# Antibody replacements at the surface of an archaeal cupin

A loop proline lies in the middle of this site, with aromatic antibody side chains gathered against it. The target is a cupin domain-containing protein from Archaea, possibly a single domain of it, and the binder is an antibody Fv. All structures and binding outcomes here are computed, with no experiment behind them.

Target: MITRAVDTKTVKVTNKITRRMVVCGQKCQIIEFVLEKGAVIPAHRHPHEQIGYVQKGKLKMLIDGQISILTQGDGYWIEPNVEHEVEVLEDSIAIDVFSPPREDFKT

Starting antibody: VH: EVKLEESGGGLVQAGGSMKLSCVASGFRFKYWAMNWVRQSPEKGLEWVAEILPKDQDYATHYAESVKGRFSISRDDSRSTVYLQMNNLRAEDTGIYYCTRQRDWDQIAMAYWGQGTSVTVSS VL: DIVLTQSPASLAVSPGQRATISCRPSESLNEDGKNNLNWFQQKPGQPPKLLIYAASILESGVPARFTGSGSGTDFSLNIHPMEEDDIAMYFCQQDNQYPYTFGGGTKLEIK

Backbone model:
């Protein structure tokens, strides 16, 4: 099954963050996050495994107490229930894969 | 563990003023939106006010019934949100709860304090 | 403002049976496929407790016998099987737009 970009919806999550559910399978889900400089995704956790990479921009990520600066092409792995936080240092685009799919992101 | 503790309620005369406080712990307070919700037998549950975090410019929103009389504020260094209530009316009587959103992207009110009682006498 | 009409105002259900509570918003909550409708349980002397968010997503630690369903202007909370621990007030709430609003509540009792 092919999902066309024009058939997807962009959801404004905060005044500086939008998400778009690109495609959702039975076990995996791809989300595009568009992140404005200065946005903060504060420390949180979820049971879903999360893998992603920075398509554009610069992110400061705190994963399980470890701080890393990520730029274009850099990837990250967040194990289930691992606490993480993101500070957006430059206008960025992140591509995230969740497994299992986030039910609250199925729009 | 997220904990929210309200204080500052009590008995006040109509037309008077009162300031409520809510001390938060168990999370990095400065990054989270905070709300006040009140409850009375006559009106049930009623959202009162919201204050957004610093990265969203501390923006505030109010229920129409309290706009111009109530002021929500926060002190991130003390992990505390406040509700200044002026020109109080009998209909402001109720239990006032401090709440926090479930997650950064899920605004449902998952965390509640035990509440502080406000009684406005005529 | 979005008015949430709950029905019934009071409901008595035998243990093991099904309880169904309705919430009808005055305007559609379906914003781009999202249904921004939450359910709360409140027992005497306690603050409300979140059960369901986004119409149908179960909050962590809430028993699977609670289910939420519906869309647009017609939502329900279903409890099956009914247990004595479920005696409480139940409220729906929308966070689709300011001001956030609550339903008038439904008192659930053992029959």
């Amino acid at each position: 099954m092919i999902t066309r970009a024009v058939d997807t919806k962009t959801v404004k999550v905060t005044n500086k963050i939008t998400r778009r559910m690109v495609v959702c399978g039975q076990k995996c889900q791809i989300i595009e996050f568009v992140l404005e400089k200065g946005a903060v995704i504060p420390a949180h956790r979820h049971p879903h495994e999360q893998i992603g990479y920075v398509q554009k921009g610069k992110l400061k990520m705190l994963i399980d107490g470890q701080i890393s600066i990520l730029t274009q092409g850099d990837g990250y792995w967040i194990e289930p229930n691992v606490e993480h936080e993101v500070e957006v240092l430059e206008d960025s685009i992140a591509i995230d894969v969740f497994s299992p799919p986030r039910e609250d992101f199925k729009t | 563990e997220v904990k929210l503790e309200e204080s500052g309620g009590g008995l006040v005369q109509a037309g008077g003023s009162m300031k409520l406080s809510c001390v938060a712990s168990g999370f990095r307070f400065k990054y989270w939106a905070m709300n006040w919700v009140r409850q009375s037998p006559e009106k049930g549950l009623e959202w009162v006010a919201e204050i957004l975090p610093k990265d969203q410019d501390y923006a505030t929103h109010y229920a129409e019934s309290v706009k111009g009389r109530f002021s929500i504020s926060r002190d991130d260094s003390r992990s505390t949100v406040y509700l200044q209530m002026n020109n109080l009316r009998a209909e402001d009587t109720g239990i006032y709860y401090c709440t926090r959103q479930r997650d950064w992207d899920q605004i449902a009110m998952a965390y509640w304090g035990q509440g502080t009682s406000v009684t406005v006498s005529s | 403002d979005i008015v949430l009409t709950q029905s019934p105002a009071s409901l008595a259900v035998s243990p093991g049976q099904r309880a169904t509570i309705s919430c009808r918003p005055s305007e559609s909550l379906n914003e781009d496929g999202k249904n921004n409708l939450n359910w709360f349980q409140q027992k005497p002397g306690q603050p409300p407790k979140l059960l369901i968010y986004a119409a149908s997503i179960l909050e962590s630690g809430v028993p699977a016998r609670f289910t939420g369903s519906g869309s647009g202007t017609d939502f329900s909370l279903n409890i099956h099987p009914m247990e004595e621990d479920d005696i409480a007030m139940y409220f729906c709430q929308q966070d689709n737009q300011y001001p956030y609003t609550f339903g008038g509540g439904t008192k659930l009792e053992i029959k």

Numbering is sequential along each chain. Antibody residues are marked heavy or light, and unmarked residues are the target's. Each mutant is built on the baseline, the best design so far.

## Heavy CDR-H2 beside target V40

The first mutant has heavy D to V at position 55 and heavy D to T at position 103. Heavy D55, in CDR-H2, rests on V40 and hydrogen-bonds to its backbone, while its own backbone bonds to K16. Heavy D103, in CDR-H3, only grazes H44 and R45. Built into the baseline, the pair is predicted to loosen binding greatly. No reliable pose emerges. Valine has no side-chain hydrogen bond to offer V40, but either replacement could be responsible.

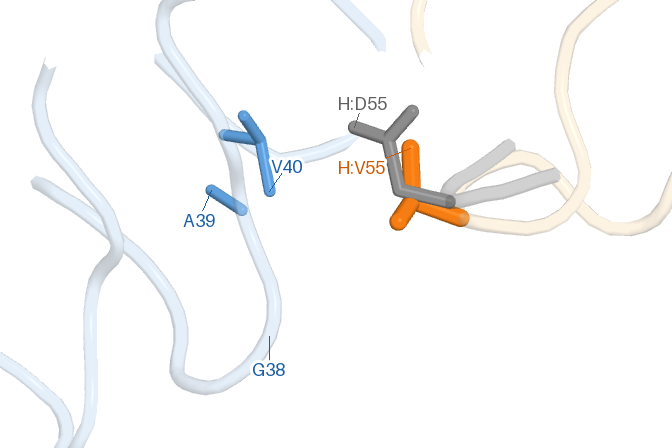
Heavy D to V at position 55 near target G38, A39 and V40, with the old side chain gray, the new one orange and target residues blue. In every panel, a dashed line is a polar contact in that particular model; the discussion ignores those that don't recur across predictions.

Next come heavy D to L at position 55, the aspartate on V40, and light Y to S at position 53, a framework tyrosine that brushes D104. The prediction is a much less potent binder. The complex cannot be placed confidently. Leucine may be too greasy beside exposed backbone, though the lost tyrosine could also matter.

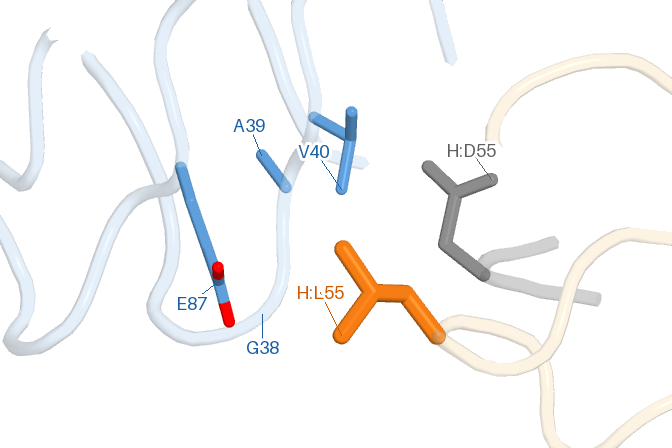
Heavy D to L at position 55, with target G38, A39, V40 and E87.

Heavy D to R at position 55 accompanies heavy D to N at position 103, again altering the V40 contact and the light touch on H44 and R45. Expect a far weaker complex. With no dependable pose, I can only suggest that arginine is too long here, or that losing both negative charges hurts.

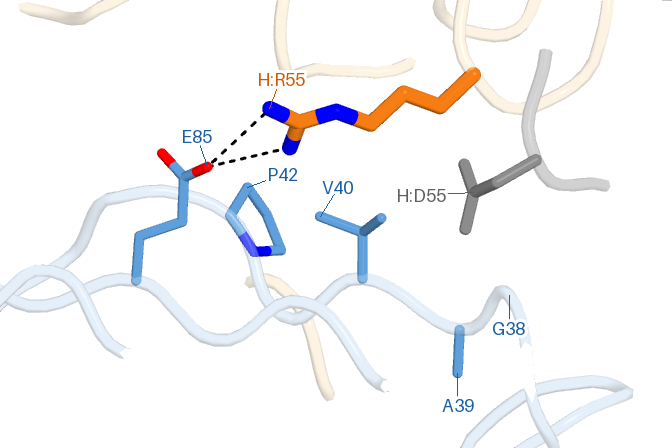
Heavy D to R at position 55, with target G38, A39, V40, P42 and E85.

## Around target P42 and the acidic helix

This mutant combines heavy Y to W at position 31 with light I to R at position 57. Heavy Y31, in CDR-H1, lies against V40 and P42, and light I57, in CDR-L2, against E103 and D104. In the models, the pair appears to boost binding, and it becomes the baseline.

Heavy W31 covers the same residues with a broader ring. Light R57 keeps its predecessor's contacts and adds a hydrogen bond to the E103 backbone, bringing positive charge to an acidic helix. Either could explain the gain. Elsewhere, heavy R28 settles against E85, while heavy Q56 leaves N15, heavy W104 loses its hydrogen bond to H44, and heavy D105 loses its salt bridge to R102.

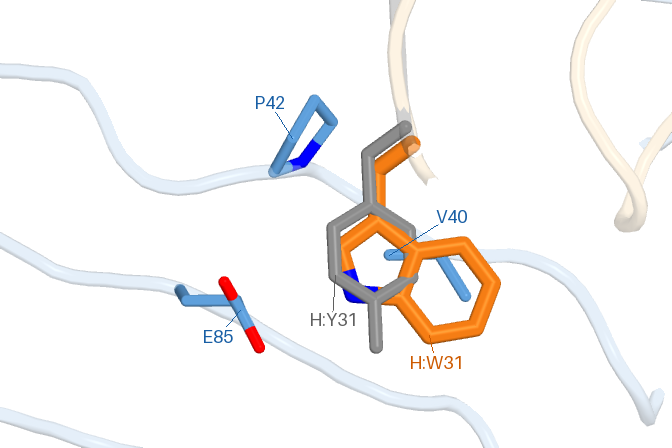
Heavy Y to W at position 31, with target V40, P42 and E85.

Now take heavy W to V at position 31, the ring on V40 and P42, and heavy D to Y at position 105, a CDR-H3 aspartate near the like-charged D104. Together they loosen predicted binding severely. No convincing pose remains. Valine probably covers too little of the proline, and tyrosine may crowd its surroundings.

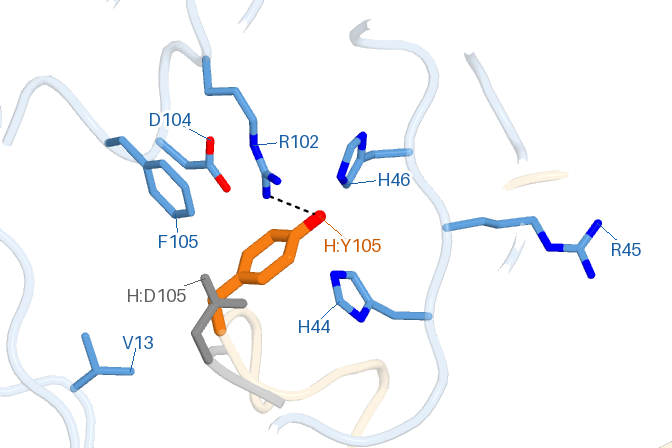
Heavy D to Y at position 105, with target V13, H44, R45, H46, R102, D104 and F105.

Back in CDR-H2, heavy D to Y at position 55 comes with heavy Q to L at position 56. The old residues touch V40 and K16, and T14, respectively. The modelled antibody is far less potent. Its placement is uncertain, but two bulky, mostly nonpolar side chains plausibly suit this polar edge poorly.

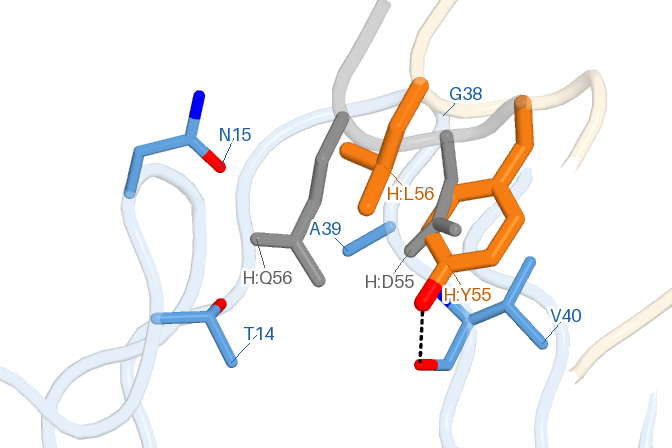
Heavy D to Y at position 55 and Q to L at position 56, with target T14, N15, G38, A39 and V40.

Heavy W to L at position 32 changes another ring on P42, and heavy D to V at position 105 removes the charge near D104. The complex is expected to weaken sharply. There is no trustworthy pose to inspect. Proline stacks well against aromatic faces, so losing one may outweigh any relief of repulsion.

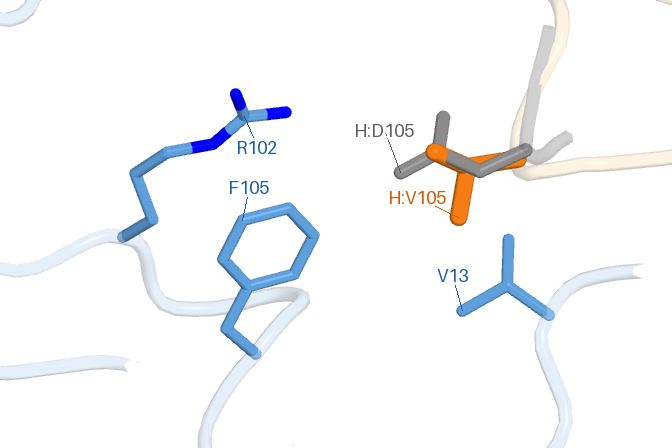
Heavy D to V at position 105, with target V13, R102 and F105.

## The loop at target N15 and K16

Consider heavy D to S at position 55 with heavy Q to E at position 56. The aspartate bonds to V40 and K16, and the glutamine leans on T14. Computed binding improves, and both replacements are carried forward.

Heavy S55 gives up the hydrogen bond to V40, but keeps the backbone bond to K16 and nestles against A39 and V40. Heavy E56 hydrogen-bonds to T14 and the N15 backbone, and heavy D57 gains a salt bridge to K16. A smaller residue and a shifted charge may let the loops fit more closely.

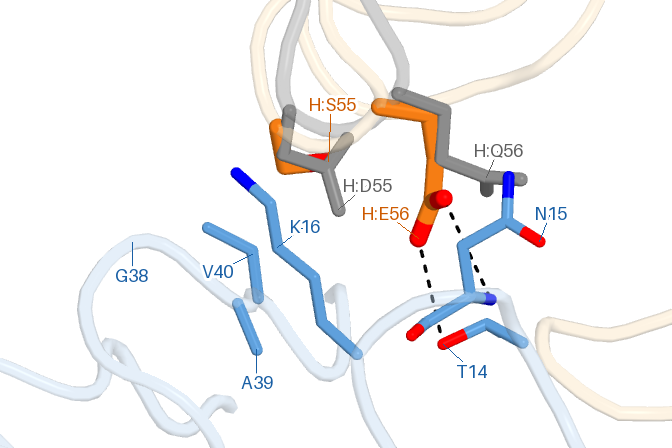
Heavy D to S at position 55 and Q to E at position 56, with target T14, N15, K16, G38, A39 and V40.

## The rim near target H44, D104 and K9

Heavy D to W at position 103 is paired with light G to I at position 33, in CDR-L1. The originals only skim H44 and T107, respectively. In the baseline, these replacements are predicted to loosen binding a great deal.

Heavy W103 does lie against H44, while light I33 finds no steady partner. Heavy E56 and heavy D105 pick up packing on N15 and V13, and heavy R28 loses its packing on E85. These contacts don't explain the drop; perhaps the aspartate or glycine supports its loop's shape.

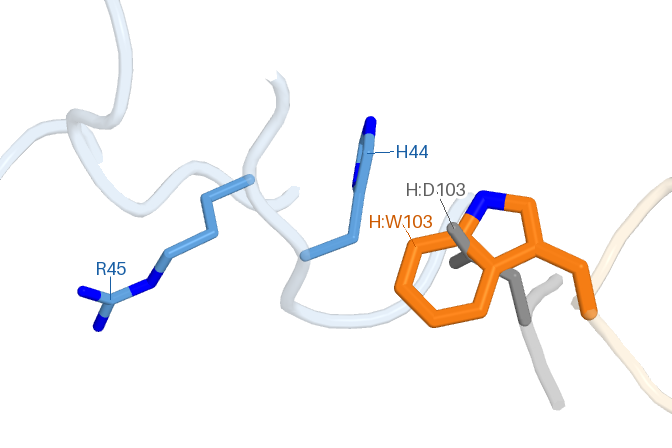
Heavy D to W at position 103, with target H44 and R45.

Heavy D to G at position 103 changes that faint H44 contact again, alongside light R to A at position 57, the arginine that bonds to E103 and rests on D104. Predicted potency falls steeply. Neither new residue holds a target contact, and heavy E56 loses its bond to the N15 backbone, although heavy D105 regains R102. Losing the grip on the helix is a likely contributor.

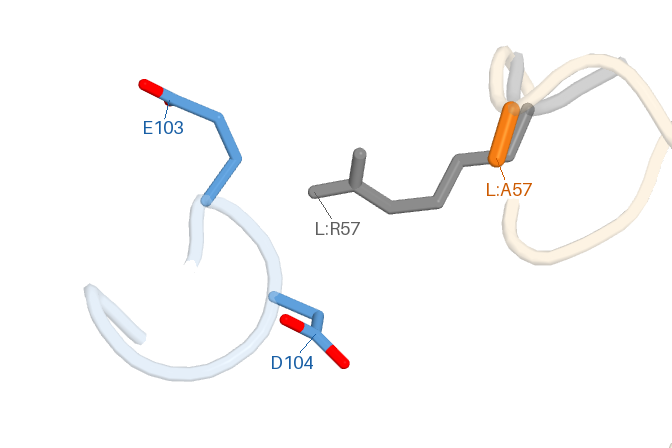
Light R to A at position 57, with target E103 and D104.

The next mutant has heavy D to S at position 105, near D104, and light D to G at position 32, a CDR-L1 residue that in this baseline packs and salt-bridges with K9. A much weaker complex is expected. Heavy S105 only grazes V13, R102, D104 and F105, and light G32 offers K9 just a backbone hydrogen bond. Removing the repulsion apparently cannot make up for what the aspartates provide.

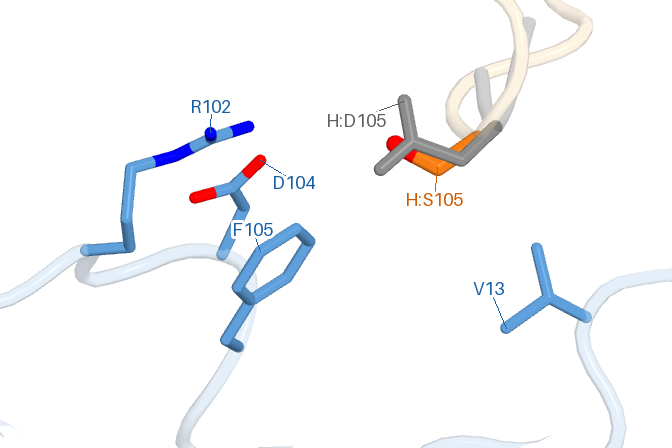
Heavy D to S at position 105, with target V13, R102, D104 and F105.

## Polar contacts at target E85, K16 and E103

Heavy R to K at position 28 arrives with heavy P to A at position 53. The CDR-H1 arginine packs and salt-bridges with E85, while the CDR-H2 proline has no steady target contact. The calculations point to stronger binding, so this is the new baseline. Heavy K28 keeps the salt bridge without the packing, and heavy A53 still has no partner. The contacts leave the gain unexplained, though alanine might relax CDR-H2.

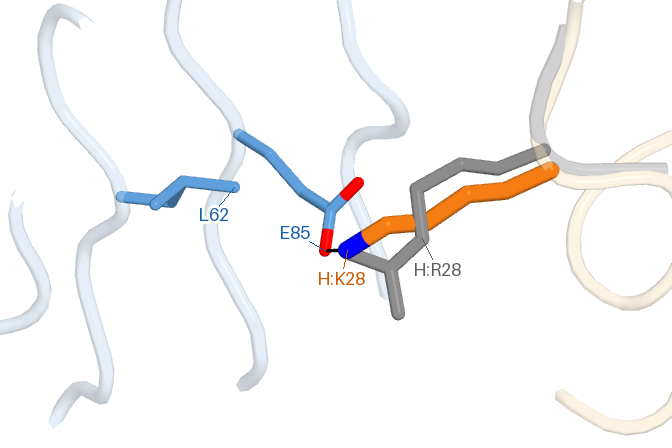
Heavy R to K at position 28, with target L62 and E85.

Heavy S to D at position 55 and heavy E to Q at position 56 restore the starting residues. In the baseline, serine touches A39, V40 and K16, and glutamate bonds to both the side chain and backbone of N15. The reversal loosens modelled binding. Heavy D55 recovers its V40 hydrogen bond, but heavy Q56 scarcely reaches T14 and N15, and heavy D57 loses K16. That network seems worth more than the recovered bond.

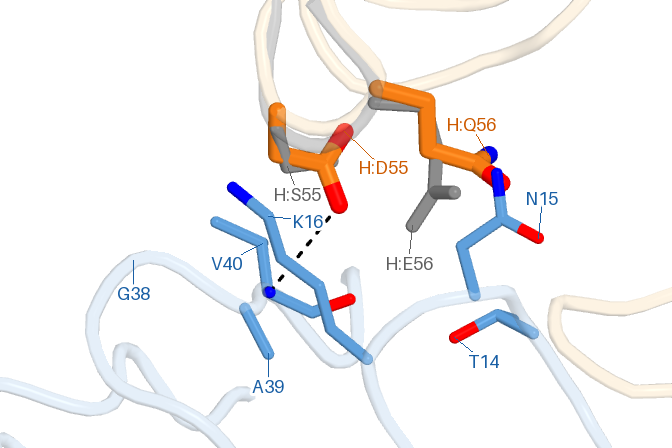
Heavy S to D at position 55 and E to Q at position 56, with target T14, N15, K16, G38, A39 and V40.

Heavy Q to N at position 106 shortens a CDR-H3 residue that hydrogen-bonds to D104, and light R to K at position 57 changes the arginine on E103 and D104. The binder is predicted to be less potent. Heavy N106 makes no steady contact, and light K57 only brushes the helix. Reach and hydrogen-bond geometry probably matter here, beyond polarity and charge.

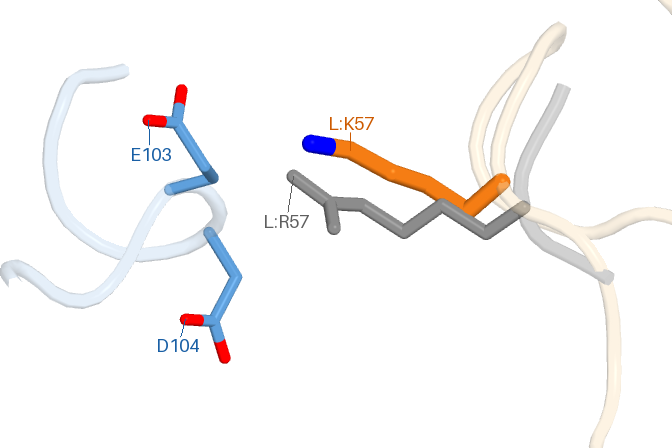
Light R to K at position 57, with target E103 and D104.

Heavy D to E at position 57 lengthens the salt-bridge partner of K16, and heavy D to E at position 103 lengthens the residue skimming H44. The complex is expected to stay about as strong, and the baseline stands. Both contacts persist, suggesting room for an extra methylene when the charge is kept.

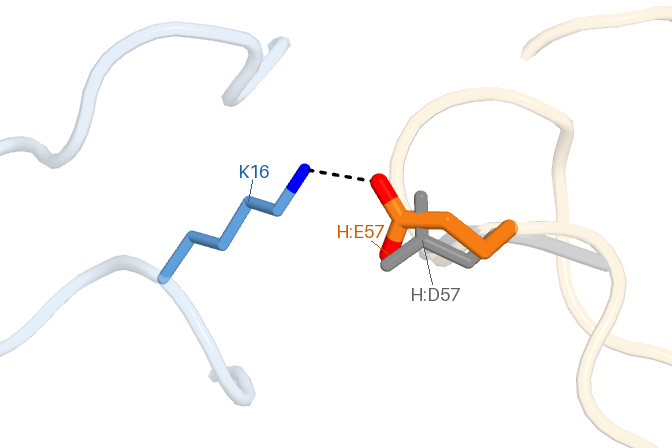
Heavy D to E at position 57, with target K16.

At those same contacts with K16 and H44, the next mutant has heavy D to T at position 57 and heavy D to S at position 103. This appears to compromise computed binding badly. Neither new residue keeps a steady contact, and heavy E56 loses its bond to the N15 backbone. Set beside the glutamate pair, this suggests that at least one position needs an acid.

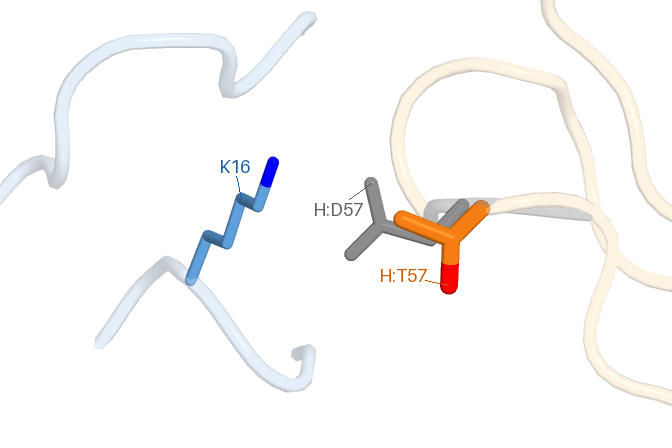
Heavy D to T at position 57, with target K16.

## The hydrophobic pocket and its edges

Heavy K to T at position 28 changes the partner of E85. With it comes heavy W to V at position 104, the CDR-H3 ring seated among V13, I17, F33, I41, P42 and H44. Predicted binding loosens drastically. No credible pose is found. Valine would probably leave much of the pocket empty, and threonine cannot form the salt bridge.

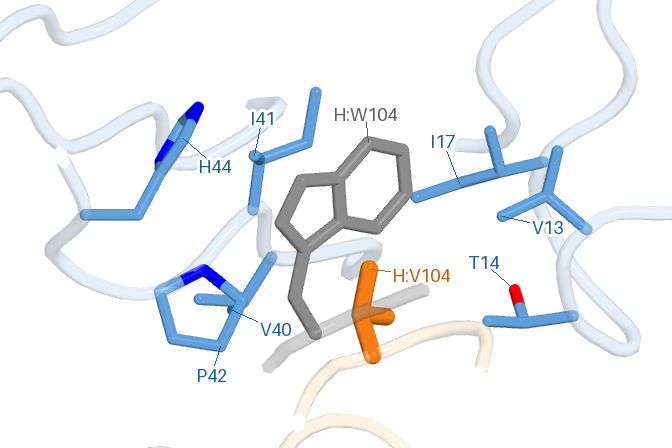
Heavy W to V at position 104, with target V13, T14, I17, V40, I41, P42 and H44.

Heavy E to R at position 56 changes the residue bonded to N15, while light D to E at position 32 lengthens the partner of K9. The models give a far less potent binder. The pose is unresolved. I suspect the charge reversal near K16, though the light replacement cannot be cleared.

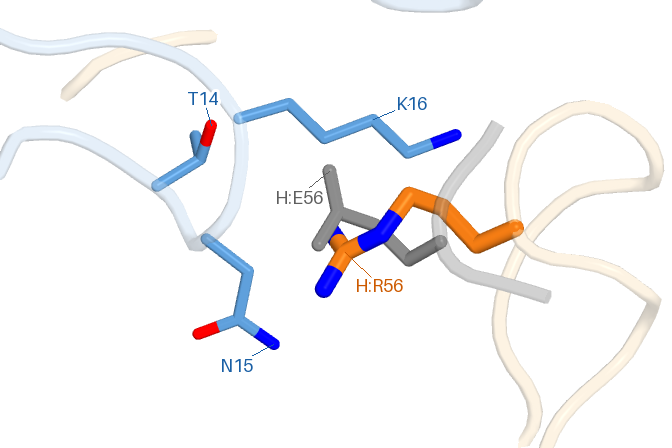
Heavy E to R at position 56, with target T14, N15 and K16.

## What this target wants

The best design overall carries heavy K28, W31, A53, S55 and E56, plus light R57. It has a confidently modelled interface and is predicted to bind far better than the start.

Final antibody: VH: EVKLEESGGGLVQAGGSMKLSCVASGFKFKWWAMNWVRQSPEKGLEWVAEILAKSEDYATHYAESVKGRFSISRDDSRSTVYLQMNNLRAEDTGIYYCTRQRDWDQIAMAYWGQGTSVTVSS VL: DIVLTQSPASLAVSPGQRATISCRPSESLNEDGKNNLNWFQQKPGQPPKLLIYAASRLESGVPARFTGSGSGTDFSLNIHPMEEDDIAMYFCQQDNQYPYTFGGGTKLEIK

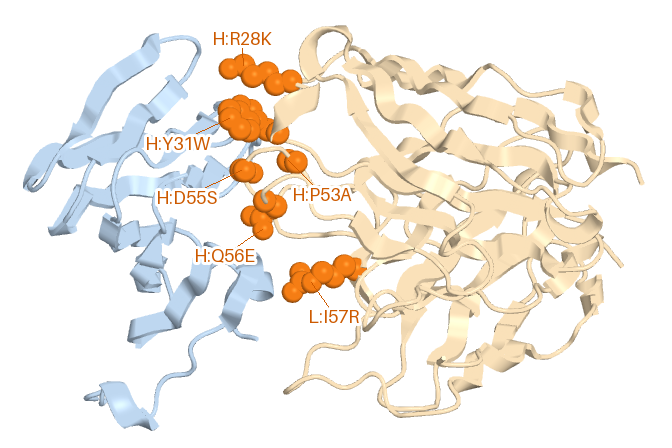
The whole final complex, with the target pale blue, the antibody pale orange and side chains that differ from the start as orange spheres.

Every mutant changes two residues, so individual preferences are inferences. The predictions favor an aromatic core, with heavy W104 in the hydrophobic pocket and heavy W31 and W32 against P42.

Around it, they favor matched polar contacts. CDR-H2 does best with a small serine at heavy 55, glutamate at heavy 56 for N15, and either acid at heavy 57 for K16. Heavy K28 pairs with E85, light D32 with K9, and light R57 and heavy Q106 hold the acidic helix. An acid at heavy 103 and aspartate at heavy 105 look worth keeping despite their unpromising contacts.

The predictions argue against shrinking the tryptophans, putting bulky or greasy residues at heavy 55, neutralizing or reversing the charges near K16, and shortening the side chains that reach E103 and D104.